# Editing a nanobody against a Listeriaceae heavy-metal-binding protein

The target is a heavy-metal-binding protein from Listeriaceae, or possibly one domain of it.

Target sequence: MGIFKNEEAENRDDVLNRDVESVLVSTGPTAVNHDVVKVIFVRNYVQAEAKVGWAATSDFSGIVRGLQEQAHELGGDAVLNCHFEEQFIREEDGKLLMSQVGYGTVVMTKITRF

Starting nanobody, numbered sequentially: EVQLVESGGGVVQPGGSLRLSCAASGFTFSSHSMSWVRQAPGKGPEWVSRISHKGGYTYYADSVKGRFTISRDNSKNTLYLQMNSLRPEDTALYYCARWDVKRKRYDSSSQGTLVTVSS

The two are predicted to dock like this:
Amino acid sequence: MGIFKNEEAENRDDVLNRDVESVLVSTGPTAVNHDVVKVIFVRNYVQAEAKVGWAATSDFSGIVRGLQEQAHELGGDAVLNCHFEEQFIREEDGKLLMSQVGYGTVVMTKITRF
Amino acid sequence: EVQLVESGGGVVQPGGSLRLSCAASGFTFSSHSMSWVRQAPGKGPEWVSRISHKGGYTYYADSVKGRFTISRDNSKNTLYLQMNSLRPEDTALYYCARWDVKRKRYDSSSQGTLVTVSS
């Protein structure tokens, strides 16, 4: 491993993407003190191969990203008690078109840990 | 290198006001939510306030709501805390901090400026 030479100023989009990606999205609660900001909902449509492994047909990454983006815009740092739903729409050209919804509670955590 | 430099602390009487500033350099300030944290003598750190990266959303600890106002000026890379109606229990070392969302902790803070509210 060499020393990284280009650690100076990052552009705004790169930093925002990193922070958005780091927003916690969880199907459960937290033990950390927090304020509830609001419940948010995200919808998406995805295509999946009609025959792959079962793990490869459930891609909620767009929903998770949408929840993270909305939470970050609100100044929240996590989305808790999330639920994810998927519904088959139709098969098209050997692919499954799926409708997806995700929702959860945006929170702002009150942590002072260094 | 990330740097946060605060100013504006001092000694005031109960009911007085102070304005703290925190000048940021070495990172993209406008892309980060920022917090004020305080530490009273003999106590652990206490979160005071947070502001979203664009400044549109502000959050306050119950102990300071209605008395303190957090703000930022992204064109000047500066974070502010306006403290009104100060009380003896507000006496503390105040510092600004950058939250590391990935590590779930503050990864940078200023050295702190002492605010003393003498009764």

All structures and binding outcomes here are predictions, with no experimental measurements behind them.

## 1. H32F and K104Q

In the starting binder, the first incumbent, His32 rests against target Val15, and Lys104 hydrogen-bonds to the backbone of target Ser22. With H32F and K104Q, predicted binding is essentially unchanged, so the incumbent stays. Phe32 still meets Val15, while Gln104 bonds to target Thr109. Hydrogen bonds gained elsewhere bring no evident advantage.

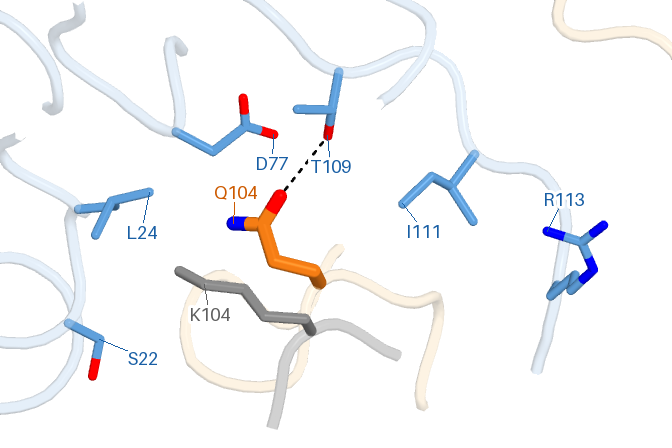
K104Q near target Ser22 and Thr109, with the old side chain gray, the new one orange and target residues blue. The close-ups each come from a single predicted structure, whose polar contacts are dashed; the description keeps to bonds found in a majority of the models.

## 2. Y59T and K104Y

Y59T replaces a tyrosine that lies against target Val37 and Met108 and bonds to the Leu74 backbone; K104Y replaces the lysine bonded to target Ser22. The calculation disfavors the pair. No reliable pose emerges, so contacts cannot explain the result.

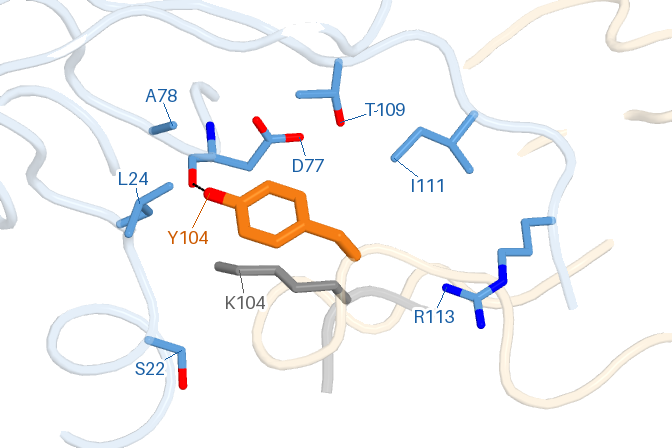
K104Y, with target Ser22, Asp77 and Thr109.

## 3. K104R

K104R alone swaps the lysine bonded to target Ser22 for another positive residue. Predicted binding is about the same, and lysine stays. Arg104 contacts target Leu24 and Asp77 and bonds to the latter's backbone, apparently an even trade.

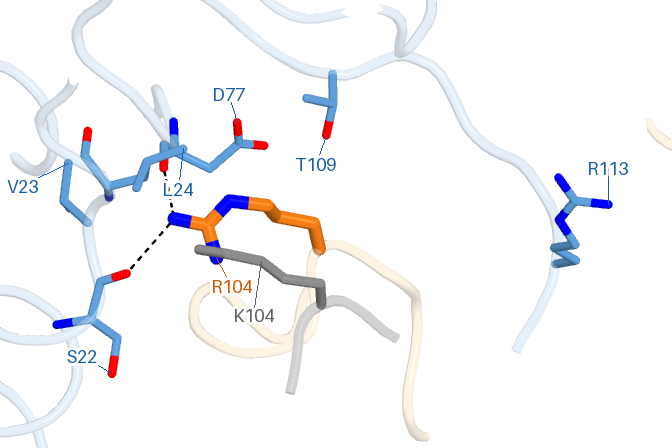
K104R beside target Ser22, Leu24 and Asp77.

## 4. S30T

S30T adds a methyl group to a serine that only grazes target Arg12. The modelled interface holds steady, and the edit is dropped. Thr30 makes equally little contact, suggesting a peripheral position.

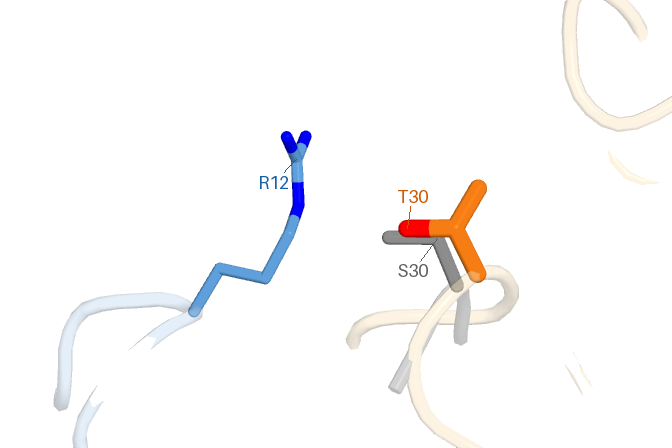
S30T and target Arg12.

## 5. V101I and K102R

V101I and K102R alter neighbors that both lean on target Ser22. The modelled interface improves, and this design becomes the incumbent. Ile101 reaches target Asp19, Val23 and Asp77. Arg102 keeps Ser22 and also meets target Arg18, despite their like charges. Isoleucine's extra carbon may fill space that valine leaves open, but neither edit is tested alone.

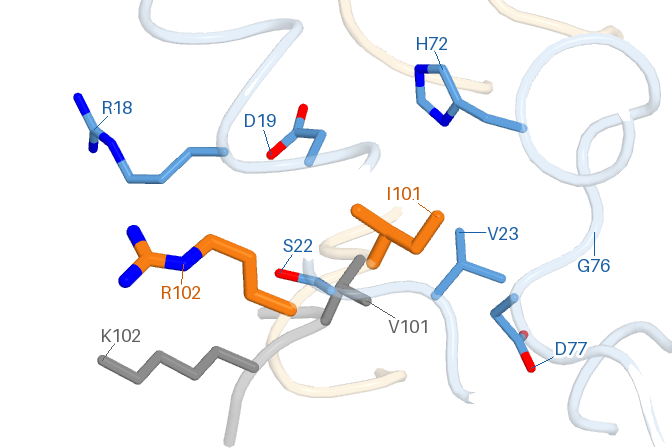
V101I and K102R among target Arg18, Asp19, Ser22, Val23 and Asp77.

## 6. H53Q

H53Q replaces a histidine resting on target His72 and Glu73, both in a helix. Predicted binding is effectively unchanged, so histidine remains. Gln53 hydrogen-bonds to His72, but binder Lys54 loses its salt bridge to Glu73 and binder Ile101 leaves target Asp77. Gain and losses may cancel.

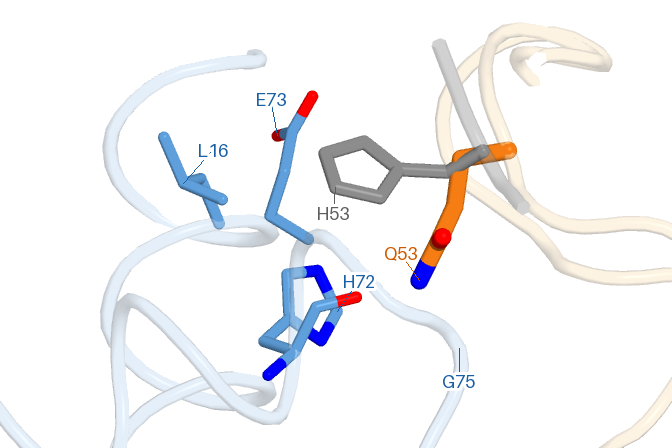
H53Q beside target His72 and Glu73.

## 7. H53T and Y57W

H53T shortens that same histidine, while Y57W enlarges a tyrosine lying on target Glu73 and Leu74. Predicted binding is reduced. Thr53 hardly reaches target His72, and Trp57 keeps only Leu74. Poorer coverage of this helix probably matters, though either edit could be responsible.

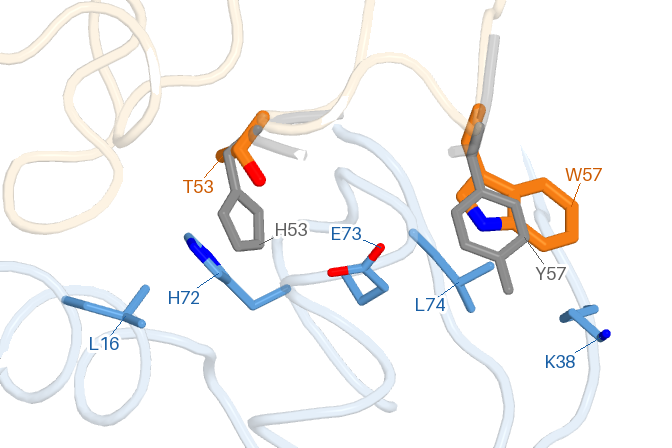
H53T and Y57W with target His72, Glu73 and Leu74.

## 8. Y57I and Y106I

Y57I removes the ring on target Glu73 and Leu74, and Y106I removes the ring on target Phe114. The pair is strongly disfavored by the calculation. Isoleucine may be a poor substitute for a flat aromatic surface, but without a dependable pose this remains a guess.

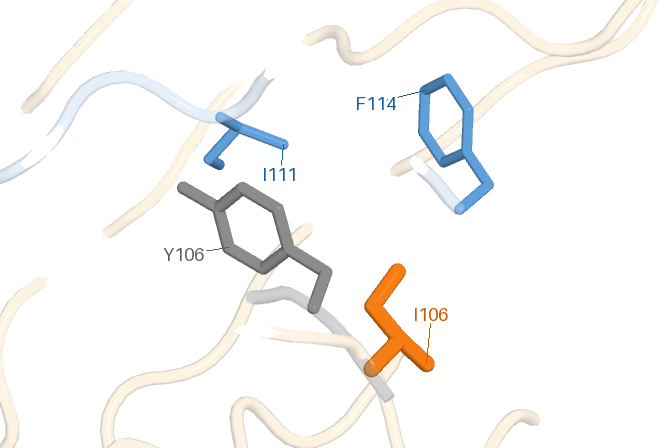
Y106I near target Ile111 and Phe114.

## 9. S52F

S52F puts a large ring where serine only skims target Glu73, Leu74 and Gly75. The modelled interface deteriorates. Phe52 presses against target His72, Glu73 and Gly75, while binder Thr28 loses target Arg12 and binder His53 loses Glu73. The bulk may disturb how the nanobody sits.

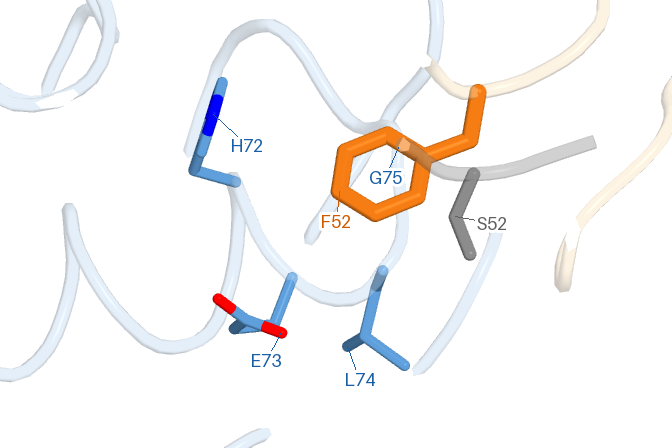
S52F with target His72, Glu73 and Gly75.

## 10. S52N

S52N gives the same loosely engaged position an amide. Predicted binding is improved, and the edit joins the incumbent. Asn52 hydrogen-bonds to the backbone of target Glu73, suggesting that a compact polar group suits this spot. Binder His53 again loses Glu73, so that loss alone is unlikely to explain the previous step.

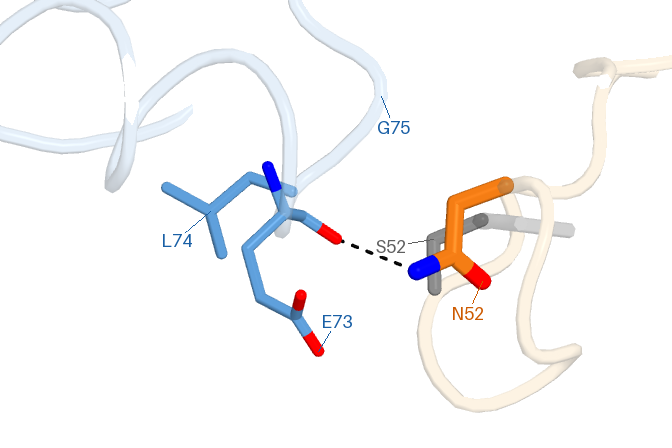
S52N beside target Glu73, Leu74 and Gly75.

## 11. Y59V and K104Q

Y59V trims the tyrosine spanning target Val37, Leu74 and Met108, and K104Q again replaces the lysine bonded to target Ser22. Predicted binding is greatly reduced. Val59 retains only Met108, losing the Leu74 backbone bond, while Gln104 bonds to the backbone of target Asp77. Since K104Q is tolerated in step 1, albeit with another partner, suspicion falls mainly on Y59V.

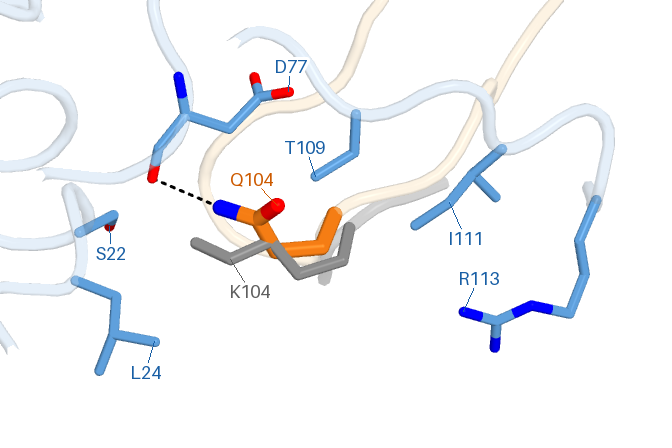
K104Q with target Ser22 and Asp77.

## 12. Y59R

Y59R alone replaces the tyrosine on target Val37, Leu74 and Met108. The calculation disfavors it. Arg59 keeps Met108 and bonds to the backbone of target Val36, but the pose shifts and binder Trp47 loses Met108. A flexible, charged chain seemingly cannot seat the binder as tyrosine does.

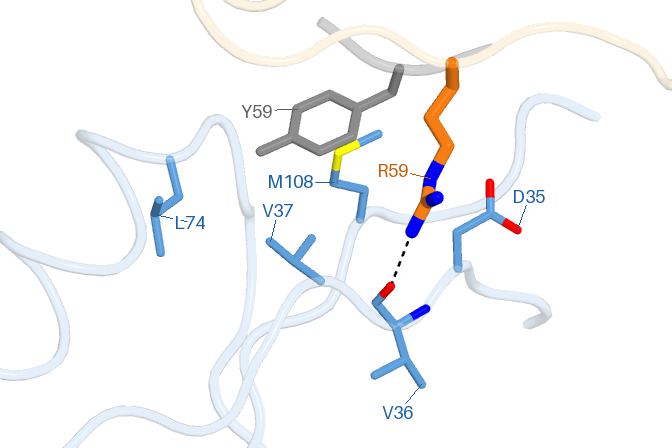
Y59R among target Val36, Val37, Leu74 and Met108.

## 13. S33Y

S33Y enlarges a serine that just brushes target Gly75. The modelled interface improves, giving a new incumbent. Tyr33 lies against target His72, Gly75 and Gly76 and hydrogen-bonds to the backbones of His72 and Gly76. Glycines leave the main chain accessible, which likely suits a flat ring tipped with a hydroxyl. Binder Arg102 also parts from target Arg18, possibly easing repulsion.

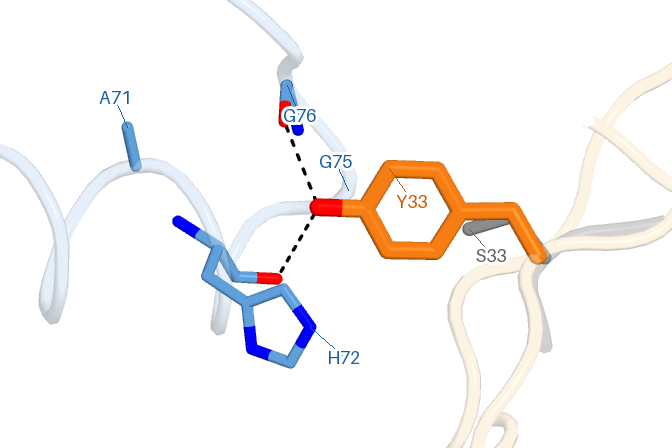
S33Y with target His72, Gly75 and Gly76.

## 14. H53S and Y57N

H53S replaces a ring now touching target Leu16 and His72, and Y57N replaces the ring on target Glu73 and Leu74. The modelled interface deteriorates sharply. Ser53 scarcely meets His72, Asn57 holds only Leu74, and binder Ser31 also loses Leu16. The smaller side chains probably leave too much surface uncovered.

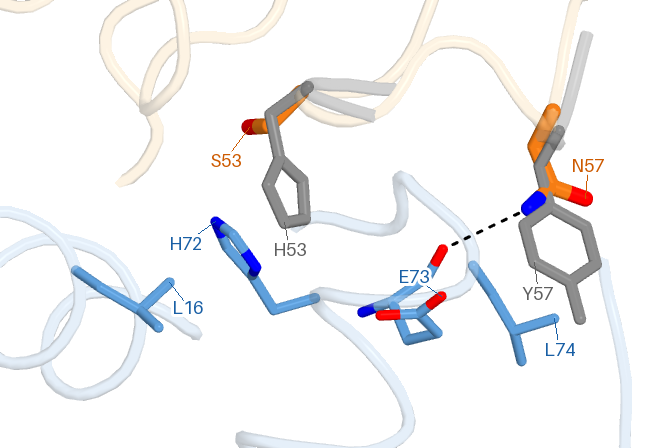
H53S and Y57N near target Leu16, His72, Glu73 and Leu74.

## 15. H53L and W99R

H53L changes the histidine on target Leu16 and His72; W99R changes a tryptophan that hydrogen-bonds to target Asp77 and touches Thr109. Predicted binding is much reduced, even though Arg99 forms a salt bridge with Asp77 and bonds to the Thr109 backbone. Leu53 keeps only His72, binder Ser31 loses target Val15 and Leu16, and binder Tyr33 loses its bond to target Gly76. These losses may outweigh the new charge pair.

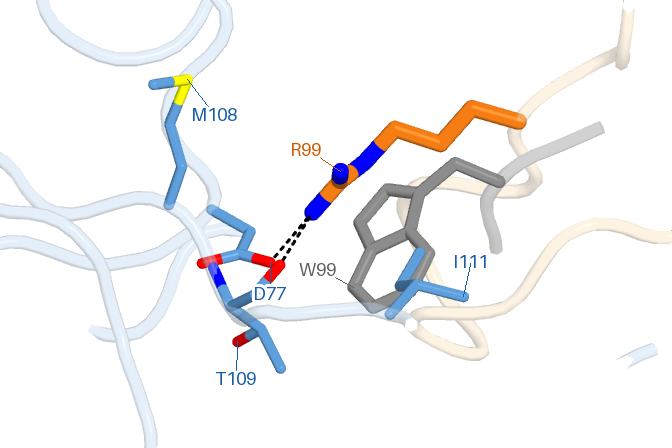
W99R beside target Asp77, Thr109 and Ile111.

## 16. R98D and R102H

R98D reverses the charge of a residue with no lasting target contact, and R102H replaces the arginine on target Ser22. The pair is disfavored by the calculation. Asp98 is likewise unengaged, and His102 only grazes Ser22. The charge reversal might unsettle the binder's own loop, but the contacts do not establish a cause.

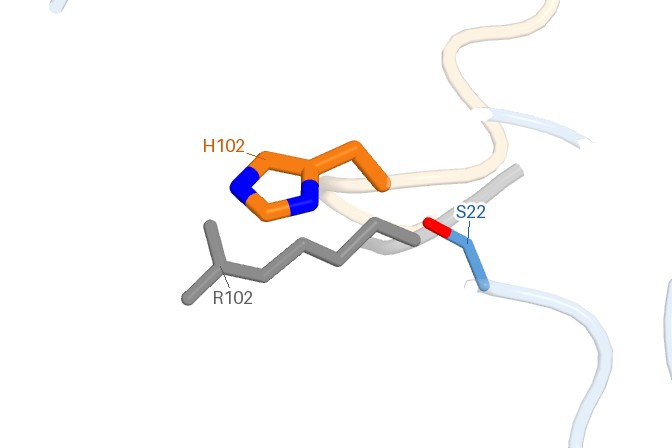
R102H and target Ser22.

## 17. R50I

R50I replaces an arginine that forms a salt bridge with target Asp77, lies against Met108 and bonds to the Thr109 backbone. Predicted binding is severely reduced, and no trustworthy pose remains. Isoleucine offers neither charge nor side-chain hydrogen bonds, so this single edit suggests that Arg50 is an anchor.

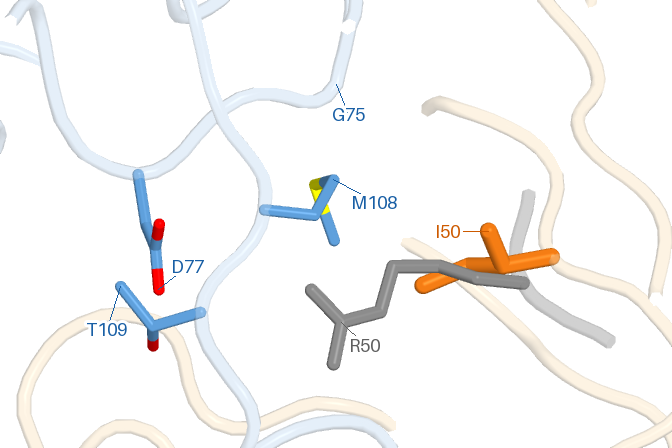
R50I with target Asp77, Met108 and Thr109.

## 18. Y33T and Y106A

Y33T removes the ring on target His72, Gly75 and Gly76. Y106A truncates a residue that touches target Thr112 and Phe114 and pairs backbone to backbone with Arg113. The modelled interface deteriorates markedly. Thr33 makes no stable contact, and Ala106 keeps only Phe114. Stripping both patches probably explains the result, though their shares are unknown.

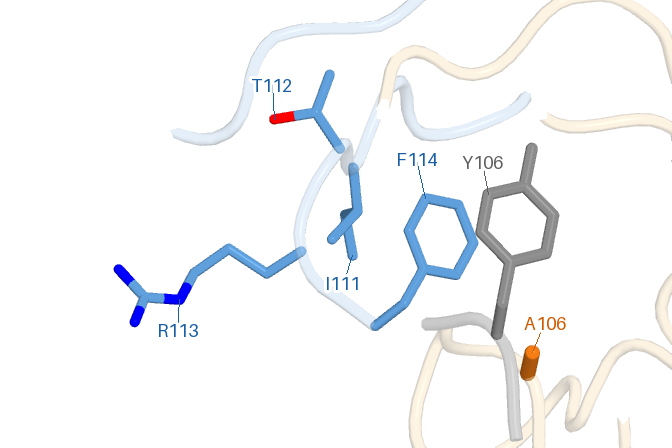
Y106A beside target Thr112, Arg113 and Phe114.

## The final design and what the target wants

The best design is the incumbent from step 13, carrying S33Y, S52N, V101I and K102R. Its predicted binding is greatly improved over the start, and its interface is modelled with moderate confidence.

Final sequence: EVQLVESGGGVVQPGGSLRLSCAASGFTFSSHYMSWVRQAPGKGPEWVSRINHKGGYTYYADSVKGRFTISRDNSKNTLYLQMNSLRPEDTALYYCARWDIRRKRYDSSSQGTLVTVSS

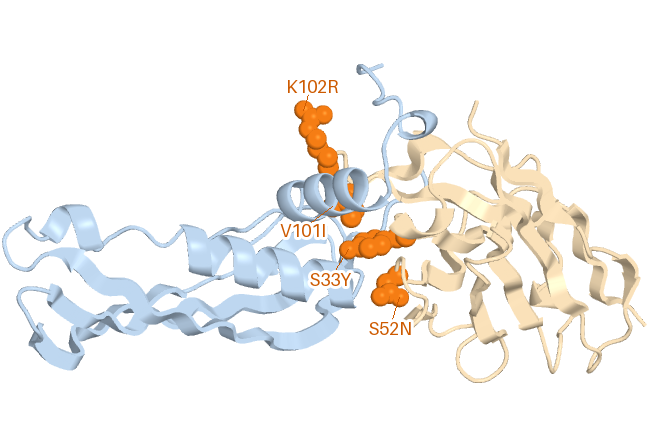
The final complex, with the target pale blue, the binder pale orange and the edited side chains as orange spheres.

The predictions favor a positive anchor, binder Arg50, facing target Asp77, with binder Trp99 bonding to the same residue. Along target His72 to Gly76, they favor side chains that hydrogen-bond to backbone: tyrosines at binder positions 33 and 59, and a compact asparagine at 52. They also favor keeping binder His53 and Tyr57 against the target helix and binder Tyr106 against target Phe114, and placing binder Ile101 and Arg102 near target Ser22, although that evidence comes largely from paired edits.

Binder positions 30, 32 and 104 tolerate some change without predicted gain. The calculations argue against shrinking the interface rings, putting phenylalanine at 52, making position 50 hydrophobic, or accepting a new polar bond at the cost of surrounding packing.